We start from a helical minibinder of 67 residues, modelled against an AbiJ N-terminal domain-containing protein from Brevundimonas.

The target: MYLDPHSGKRVLQIARVAGDKFTEGKWLELGLLTNSHDIVTGHSRLLRSLSWGDPDYPDNVLAVLTQIVARDEANLGIIENYLSGEIEPEGENISTEKSKGRLITFCPAVFDVPEEGVDPKLIAVMMPFDGFSPVYEAITGACQIAGLRAQRADDIWDHQTIIQDVFSLIFRSRAVVCDYTGRNPNVFYEAGIAHTLGKTVIPITQHPSDVPFDVSHHRYIRYLNNSEGLETMKKQLIRKLQSLRS

The starting design: GKTFRERILEIAEKYYDDPGKLIEAINELFAEAMRVARRNGEDEEEVIARFFQALSAAALEVRRRRR

This is the structural model for those sequences.
């Protein structure tokens, strides 16, 4: 498909941002969002020139993005929205990238509401990842004892969380466990969606001050991050989860 | 103008029974909030936390009103 001059200017702009900011993971995600994974992975130079820092990388970026937009003109808008935090308007200062966990990437896609209803055994778990494996093990154990199954949204790509998968997990869950420790923005996002969908949210935290003041949670589970504290939290969580079986 | 908190509450009330449209409308408003935050040099992680805390509060408030 032929690109008009206005689309060409927009492609040049997204190519500059992508060439400066994209990791391999972002390329793979963009390929999925634009139904162009074959273009991204099939280009002989794109990912290789990225990983090696070769001087032809900017040319490969432009070529790949041009092919993606030429396949479907709607992809241009999808790419622009994917980059909305990465494209710097005239005069905008993006001085820091703060990453204490996974970045949330939004795209202007219509969410597919799962046709399957609520899974009565499914507990969605929203929590920080780094340093929380023992906490997740305790939550999983509590769910098993209560006859339920815990699931985190960490079984997708190593580098990023796909919004649709998180929405589907929460929508299908019987209830949600949210660990507010450290005030992780992703956990706040996921809790917001869970409350919006009318899900029971069971808040847990190592630090009571991390639980939002303006959210009406009258009872949360405070725990210490050591063997004894996790065992106590597990027992409290079992009691709360068993009450859901009424 | 209306604040983001007020607009979040309006969306939560308007699309209470339509979770797909509710999420779509919230994503559009969130994208606007992030554009404003970047323009003003605000800490993006703080804006994310603030926005979704407000969403939680709005969702709970709408549910209370409908009891």
């Amino acid at each position: 498909m032929y690109l008009d001059p206005h689309s060409g200017k927009r492609v040049l702009q997204i190519a500059r941002v992508a060439g400066d900011k994209f990791t391999e993971g972002k390329w793979l995600e963009l390929g999925l969002l634009t139904n162009s994974h074959d273009i991204v992975t099939g280009h002989s130079r794109l990912l290789r020139s990225l990983s090696w820092g070769d001087p032809d990388y900017p040319d490969n970026v432009l070529a790949v993005l041009t092919q993606i937009v030429a396949r479907d003109e709607a992809n241009l808008g999808i790419i622009e929205n994917y980059l909305s935090g990465e494209i710097e308007p005239e005069g905008e200062n993006i001085s820091t990238e703060k990453s204490k966990g996974r970045l949330i990437t939004f795209c202007p896609a219509v969410f597919d509401v799962p046709e399957e209803g609520v899974d009565p055994k499914l507990i969605a778990v929203m929590m920080p990842f780094d340093g929380f494996s023992p906490v997740y093990e305790a939550i999983t154990g509590a769910c098993q004892i209560a006859g339920l199954r815990a699931q985190r949204a960490d079984d997708i790509w190593d580098h990023q969380t796909i919004i649709q998968d998180v929405f589907s997990l929460i929508f299908r869950s019987r209830a949600v466990v949210c660990d507010y420790t450290g005030r992780n923005p992703n956990v706040f996002y996921e809790a917001g969606i869970a409350h919006t969908l009318g899900k029971t949210v069971i808040p847990i935290t190592q630090h009571p001050s991390d639980v939002p003041f303006d959210v009406s949670h009258h009872r949360y589970i405070r725990y210490l991050n050591n063997s004894e504290g996790l065992e106590t939290m597990k027992k409290q969580l079992i009691r709360k989860l068993q009450s859901l079986r009424s | 103008g209306k604040t983001f908190r007020e607009r979040i509450l309006e969306i939560a009330e308007k699309y209470y029974d339509d979770p797909g449209k509710l999420i779509e409308a919230i994503n559009e408003l969130f994208a606007e909030a992030m554009r404003v935050a970047r323009r003003n040099g605000e800490d993006e992680e703080e804006v994310i936390a603030r926005f979704f805390q407000a969403l939680s509060a709005a969702a709970l408030e709408v549910r209370r009103r409908r009891r």

Every structure and outcome here is a computed prediction, untested by experiment.

The binder rests on its second and third helices. Helix 2 meets a largely hydrophobic surface that includes the target's Phe106, Phe111, Phe167 and Ile193. Helix 3 follows the target helix carrying Pro185, Phe188, Tyr189, Gly192 and His195. From helix 1, Arg5 forms a salt bridge with the target's Asp214. Each mutation is made in the binder and compared with the baseline, the best design so far.

## Trial 1: p.Ile23Lys

The p.Ile23Lys variant is predicted to be a weaker binder than the baseline. Ile23, in helix 2, nestles among the target's Phe111, Phe167 and Ile193. With lysine, the binder cannot be placed reliably, probably because burying a charge there is costly.

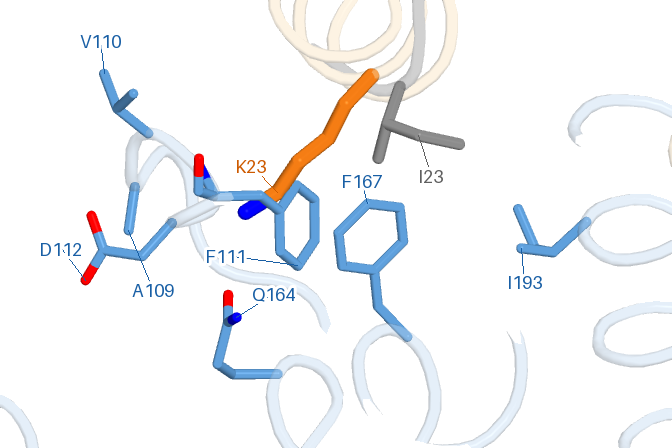
Here p.Ile23Lys is laid onto the baseline pose, old side chain gray and new orange, with target residues including Phe111, Phe167 and Ile193 in blue. In every panel, a dashed line is a polar contact in that particular model; only those that persist from model to model count as bonds in the text.

## Trial 2: p.Pro19Met

Should p.Pro19Met be adopted, the target is expected to be held more weakly. Pro19, in helix 2, only grazes the target's Phe171 and Leu197. Methionine offers more hydrophobic reach, yet leaves the binder's placement uncertain.

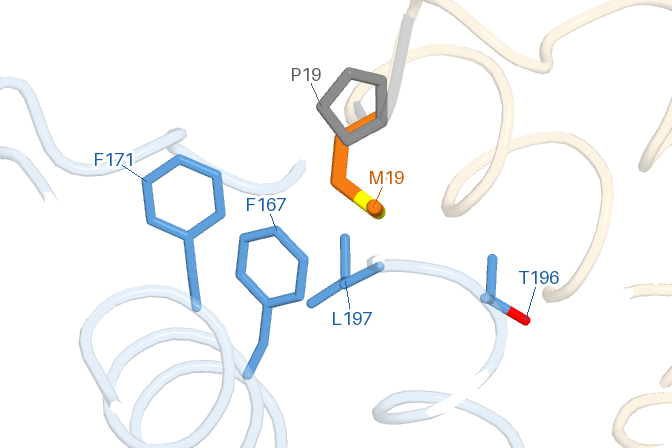
The p.Pro19Met mutation is overlaid near target Phe167, Phe171 and Leu197.

## Trial 3: p.Pro19Ser

As far as predicted binding goes, p.Pro19Ser is detrimental. A small polar residue also gives no dependable pose, so proline's rigid backbone may matter more than its light contacts.

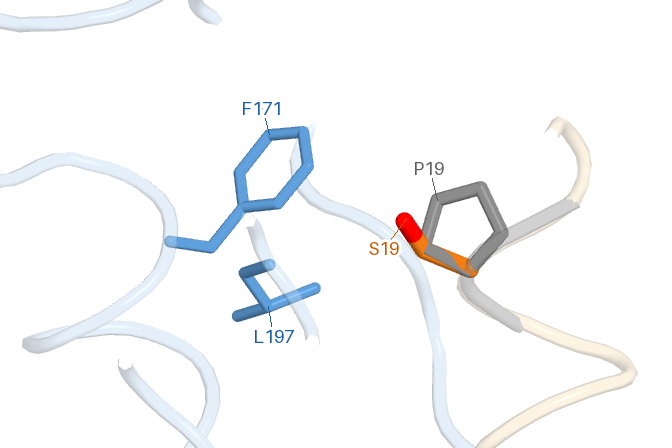
The p.Pro19Ser mutation is overlaid beside target Phe171 and Leu197.

## Trial 4: p.Asn27Phe

With p.Asn27Phe, the binder is expected to bind far less tightly. Asn27, in helix 2, lies against the target's Phe111. An aromatic ring might suit that neighbour, but no clear arrangement emerges, perhaps because the site needs something smaller or polar.

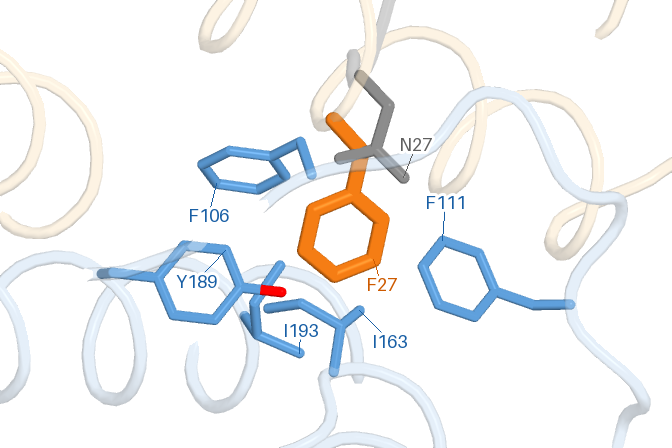
An overlay places p.Asn27Phe among target Phe106, Phe111 and Tyr189.

## Trial 5: p.Leu22Phe

Our model suggests that p.Leu22Phe hinders recognition of the target. Leu22, in helix 2, leans on the target's Thr196. The variant's pose is unresolved, and the broader, stiffer ring may fit that space poorly.

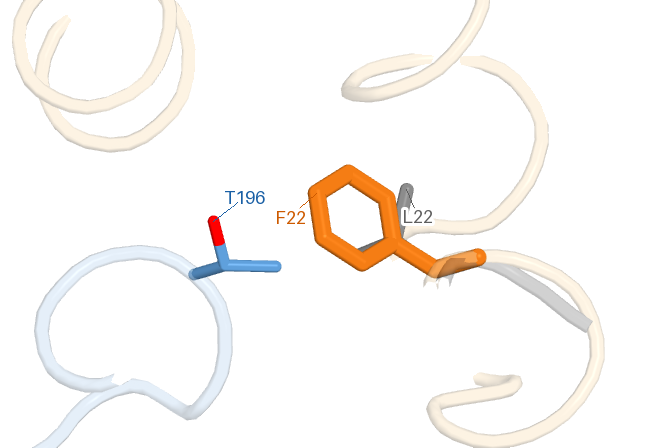
An overlay places p.Leu22Phe beside target Thr196.

## Trial 6: p.Phe52Leu

The p.Phe52Leu variant is predicted to bind more weakly than the baseline. Phe52, in helix 3, meets the target's aromatic Phe106, Phe188 and Tyr189. Leucine yields no trustworthy pose; although hydrophobic, its branched shape may sit awkwardly among those rings.

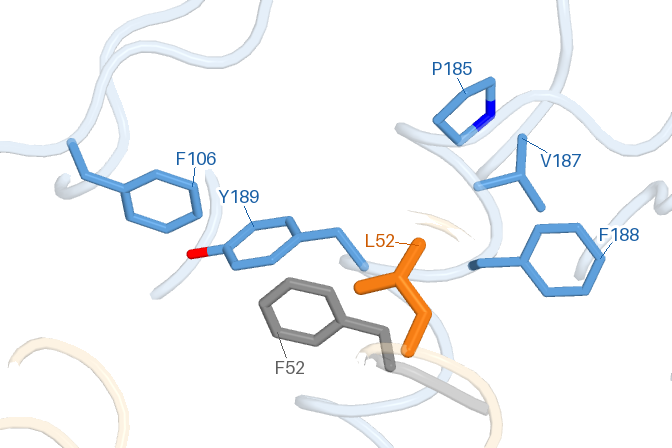
The p.Phe52Leu mutation is overlaid among target Phe106, Phe188 and Tyr189.

## Trial 7: p.Phe30Thr

Should p.Phe30Thr be adopted, the predicted hold on the target weakens. Phe30, in helix 2, rests against the target's Phe106. Threonine leaves the docking in doubt, plausibly because it is too short to replace that contact and less suited to a helix.

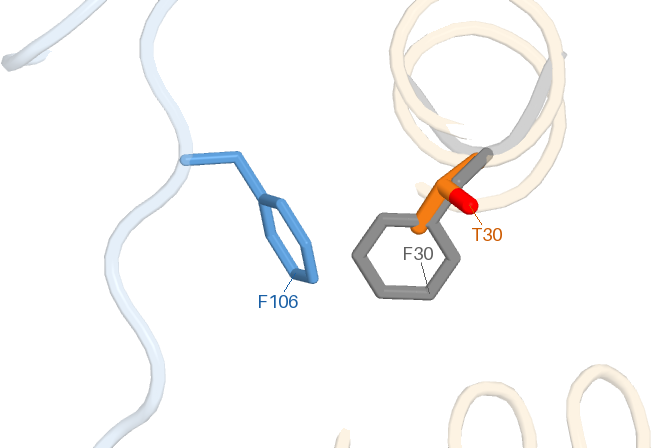
An overlay shows p.Phe30Thr next to target Phe106.

## Trial 8: p.Pro19Leu

For computed binding, p.Pro19Leu is detrimental. Leucine could in principle suit the target's Phe171 and Leu197, but again the placement is unreliable. Together, the replacements here suggest a preference for proline's own geometry.

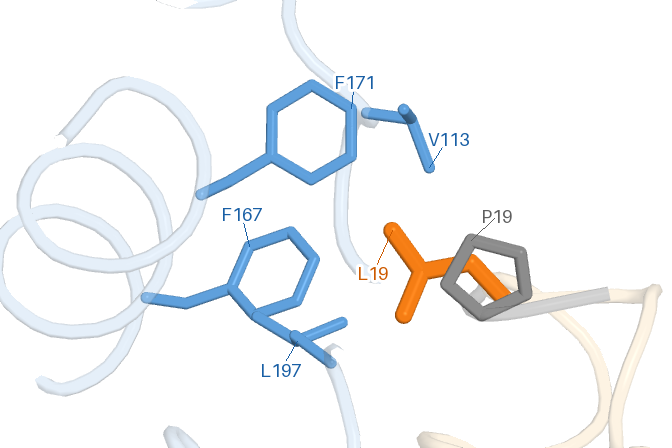
The p.Pro19Leu mutation is overlaid near target Val113, Phe171 and Leu197.

## Trial 9: p.Leu60Ser

With p.Leu60Ser, the binder is expected to bind less tightly. Leu60, in helix 3, lies against the target's His195. Serine probably offers too little nonpolar surface, and no firm pose results.

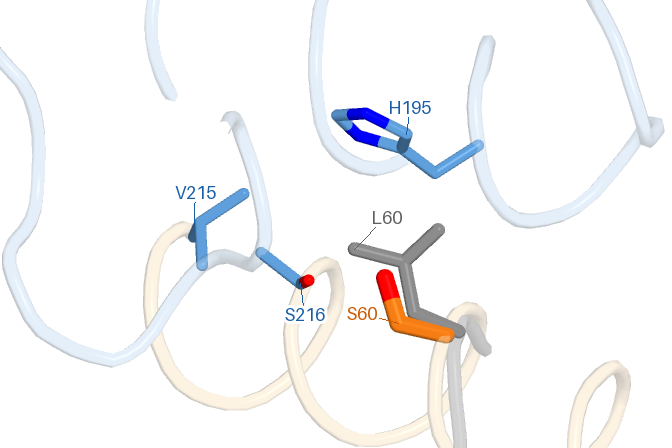
An overlay shows p.Leu60Ser near target His195 and Val215.

## Trial 10: p.Arg38Trp

Our model suggests that p.Arg38Trp hinders recognition. Arg38, in helix 2, has no consistent target partner in the baseline, and the variant cannot be positioned with confidence. The contacts do not explain this result.

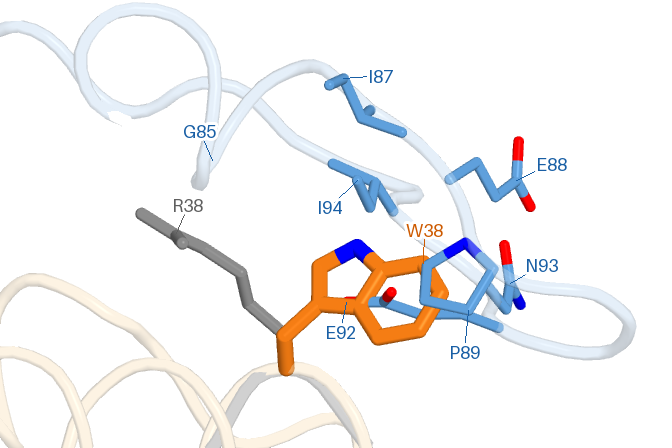
The p.Arg38Trp mutation is overlaid near target Glu88, Glu92 and Ile94.

## Trial 11: p.Arg63Asn

The p.Arg63Asn variant is a weaker binder in the prediction. Arg63, late in helix 3, reaches the target's Gly198. Asparagine may fall short, though its pose is too uncertain to tell. The starting design remains the baseline.

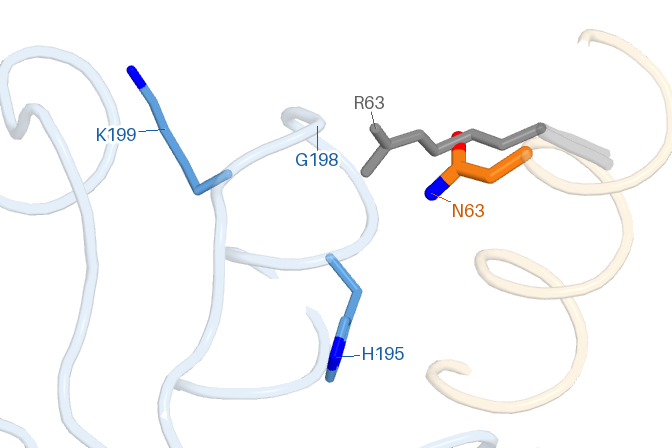
An overlay places p.Arg63Asn by target His195, Gly198 and Lys199.

## Trial 12: p.Gln53Glu

Should p.Gln53Glu be adopted, the target is predicted to be held more tightly. Gln53, in helix 3, touches the target's Phe188 and Pro212. Glutamate has nearly the same shape and keeps those contacts, while its charge adds a salt bridge to the target's Arg183, the likely source of the gain. We carry it forward.

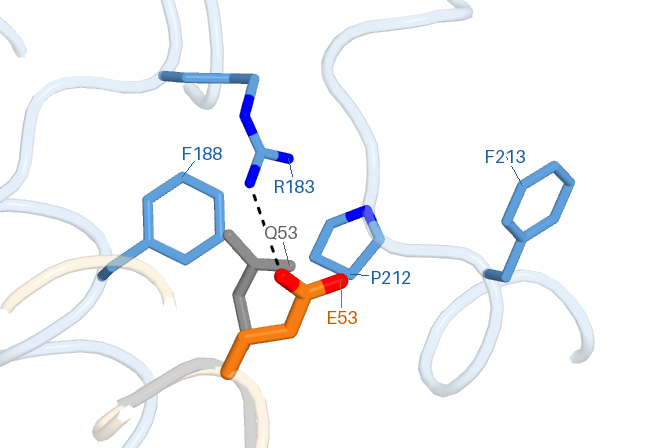
The p.Gln53Glu mutation appears by target Arg183, Phe188 and Pro212, with the old binder laid onto the new pose.

## Trial 13: p.Arg63His

As far as modelled binding goes, p.Arg63His is detrimental. In the new baseline, Arg63 touches the target's Gly198 and hydrogen-bonds to the backbone of its His195. Histidine preserves both, so the local contacts offer no explanation. Elsewhere, the binder's Asn27 loses contact with the target's Phe111, which may contribute.

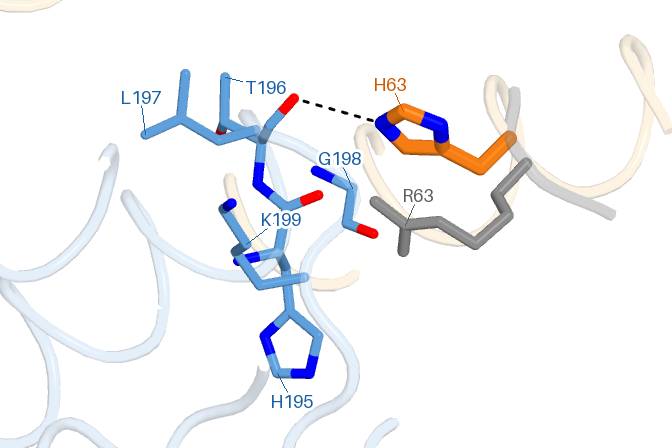
The p.Arg63His mutation appears beside target His195 and Gly198.

## Trial 14: p.Leu60Asn

With p.Leu60Asn, we expect looser binding. Leu60 now fits against the target's His195, Val215 and His218, whereas asparagine merely brushes His218. The binder shifts, its Ile23 reaching target Leu197 and its Glu53 hydrogen-bonding to the backbone of target Phe213. These gains apparently cannot repay the lost packing.

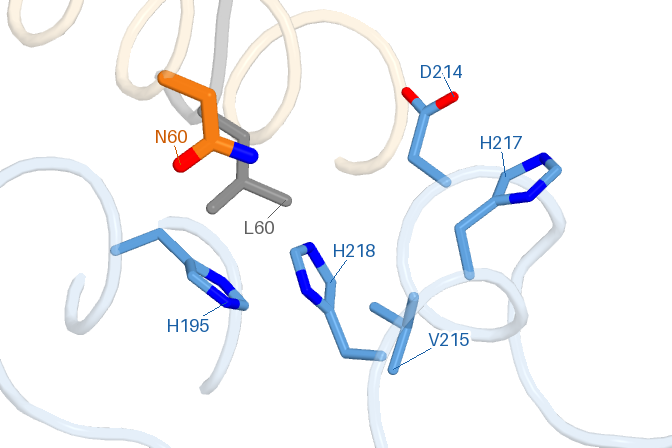
The p.Leu60Asn mutation appears among target His195, Val215 and His218.

## Trial 15: p.Ala49Ile

Our model suggests that p.Ala49Ile enhances recognition of the target. Ala49, in helix 3, contacts only the target's Phe188. Isoleucine keeps that contact and extends to the target's Arg183 and Pro185, probably filling spare room with nonpolar surface. It joins Glu53 in the baseline.

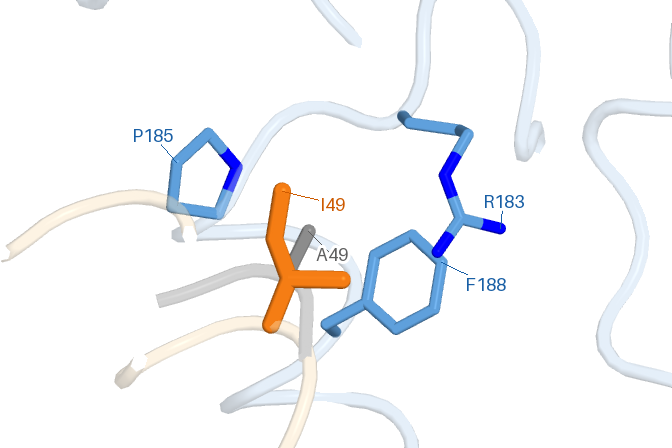
The p.Ala49Ile mutation faces target Arg183, Pro185 and Phe188.

## Trial 16: p.Phe52Gly

The p.Phe52Gly variant is predicted to be a far stronger binder than the baseline. Phe52 presses against the target's Phe188 and Tyr189, while glycine only skims these and Gly192. The binder shifts, and helix 2 gains contacts: its Ile26 meets target Thr196, and its Asn27 meets target Phe167 and hydrogen-bonds to target Tyr189.

Glycine usually destabilizes a helix, but removing the side chain may let the binder settle into a better fit. Leucine may have been too bulky to allow this, although it was tried on an earlier baseline. We keep Gly52.

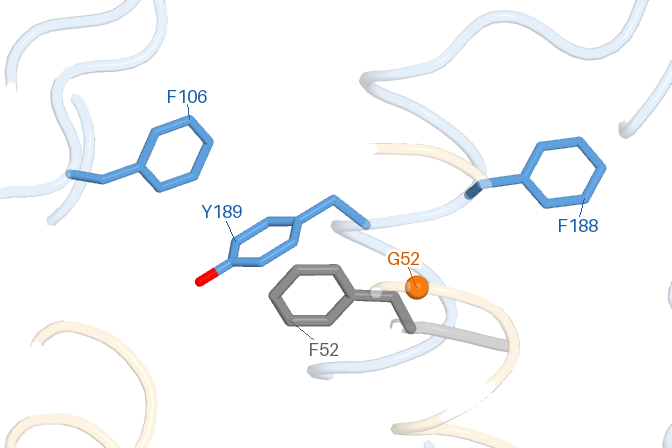
The p.Phe52Gly mutation appears by target Phe106, Phe188 and Tyr189.

## Trial 17: p.Ala31Glu

Should p.Ala31Glu be adopted, the target is expected to be held about equally tightly. Ala31, in helix 2, makes no lasting contact; glutamate touches the target's Phe106 and Cys107 and hydrogen-bonds to the latter's backbone.

As the pose shifts, the binder's Asn27 gains contact with target Cys107 and a hydrogen bond to the backbone of target Pro108. The binder's Phe30 trades target Ile94 and Phe106 for Ile104, and its Met34 also loses Ile94. Gains and losses seem to cancel, and Ala31 stays.

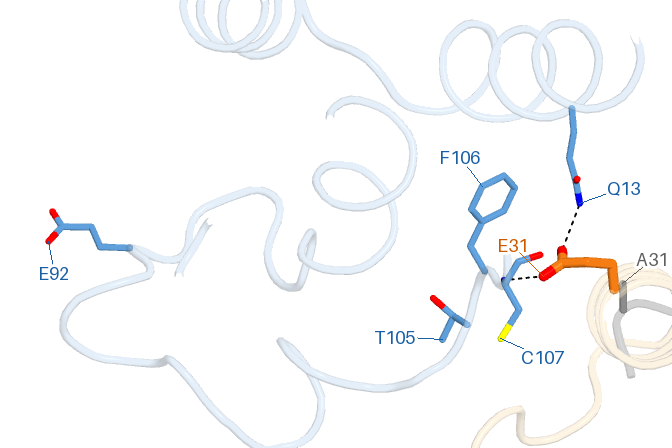
The p.Ala31Glu mutation appears beside target Phe106 and Cys107.

## The resulting design

The best design carries p.Ala49Ile/p.Phe52Gly/p.Gln53Glu and is predicted to bind far better than the start.

Its sequence: GKTFRERILEIAEKYYDDPGKLIEAINELFAEAMRVARRNGEDEEEVIIRFGEALSAAALEVRRRRR

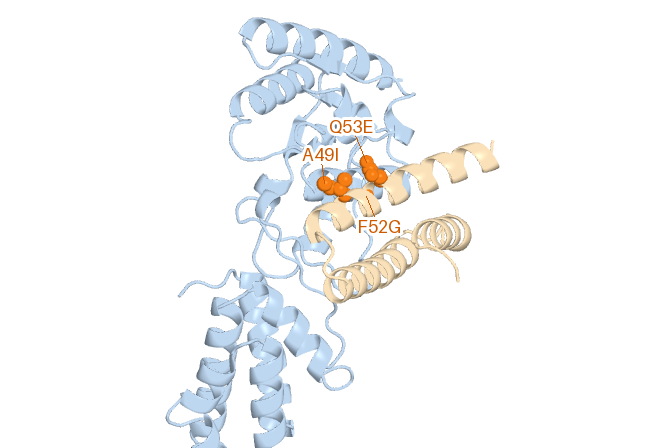
The whole complex shows the target in pale blue, the binder in pale orange, and p.Ala49Ile/p.Phe52Gly/p.Gln53Glu as orange spheres.

So what does this target want? On the binder's helix 2, the predictions favor proline at 19, leucine at 22 against target Thr196, and hydrophobic Ile23 and Phe30 against the target's aromatic surface. Position 27 suits a compact polar side chain that can hydrogen-bond to target Tyr189, and Arg38 ends up paired with target Glu92.

On helix 3, they favor isoleucine at 49 over target Pro185 and Phe188, a negative charge at 53 for target Arg183 and, with those in place, glycine at 52. Farther along, they prefer nonpolar Leu60 against target His195 and long Arg63 reaching the target's backbone. They argue against a positive charge at 23, bulky rings at 22, 38 and especially 27, and small polar residues at 30 or 60.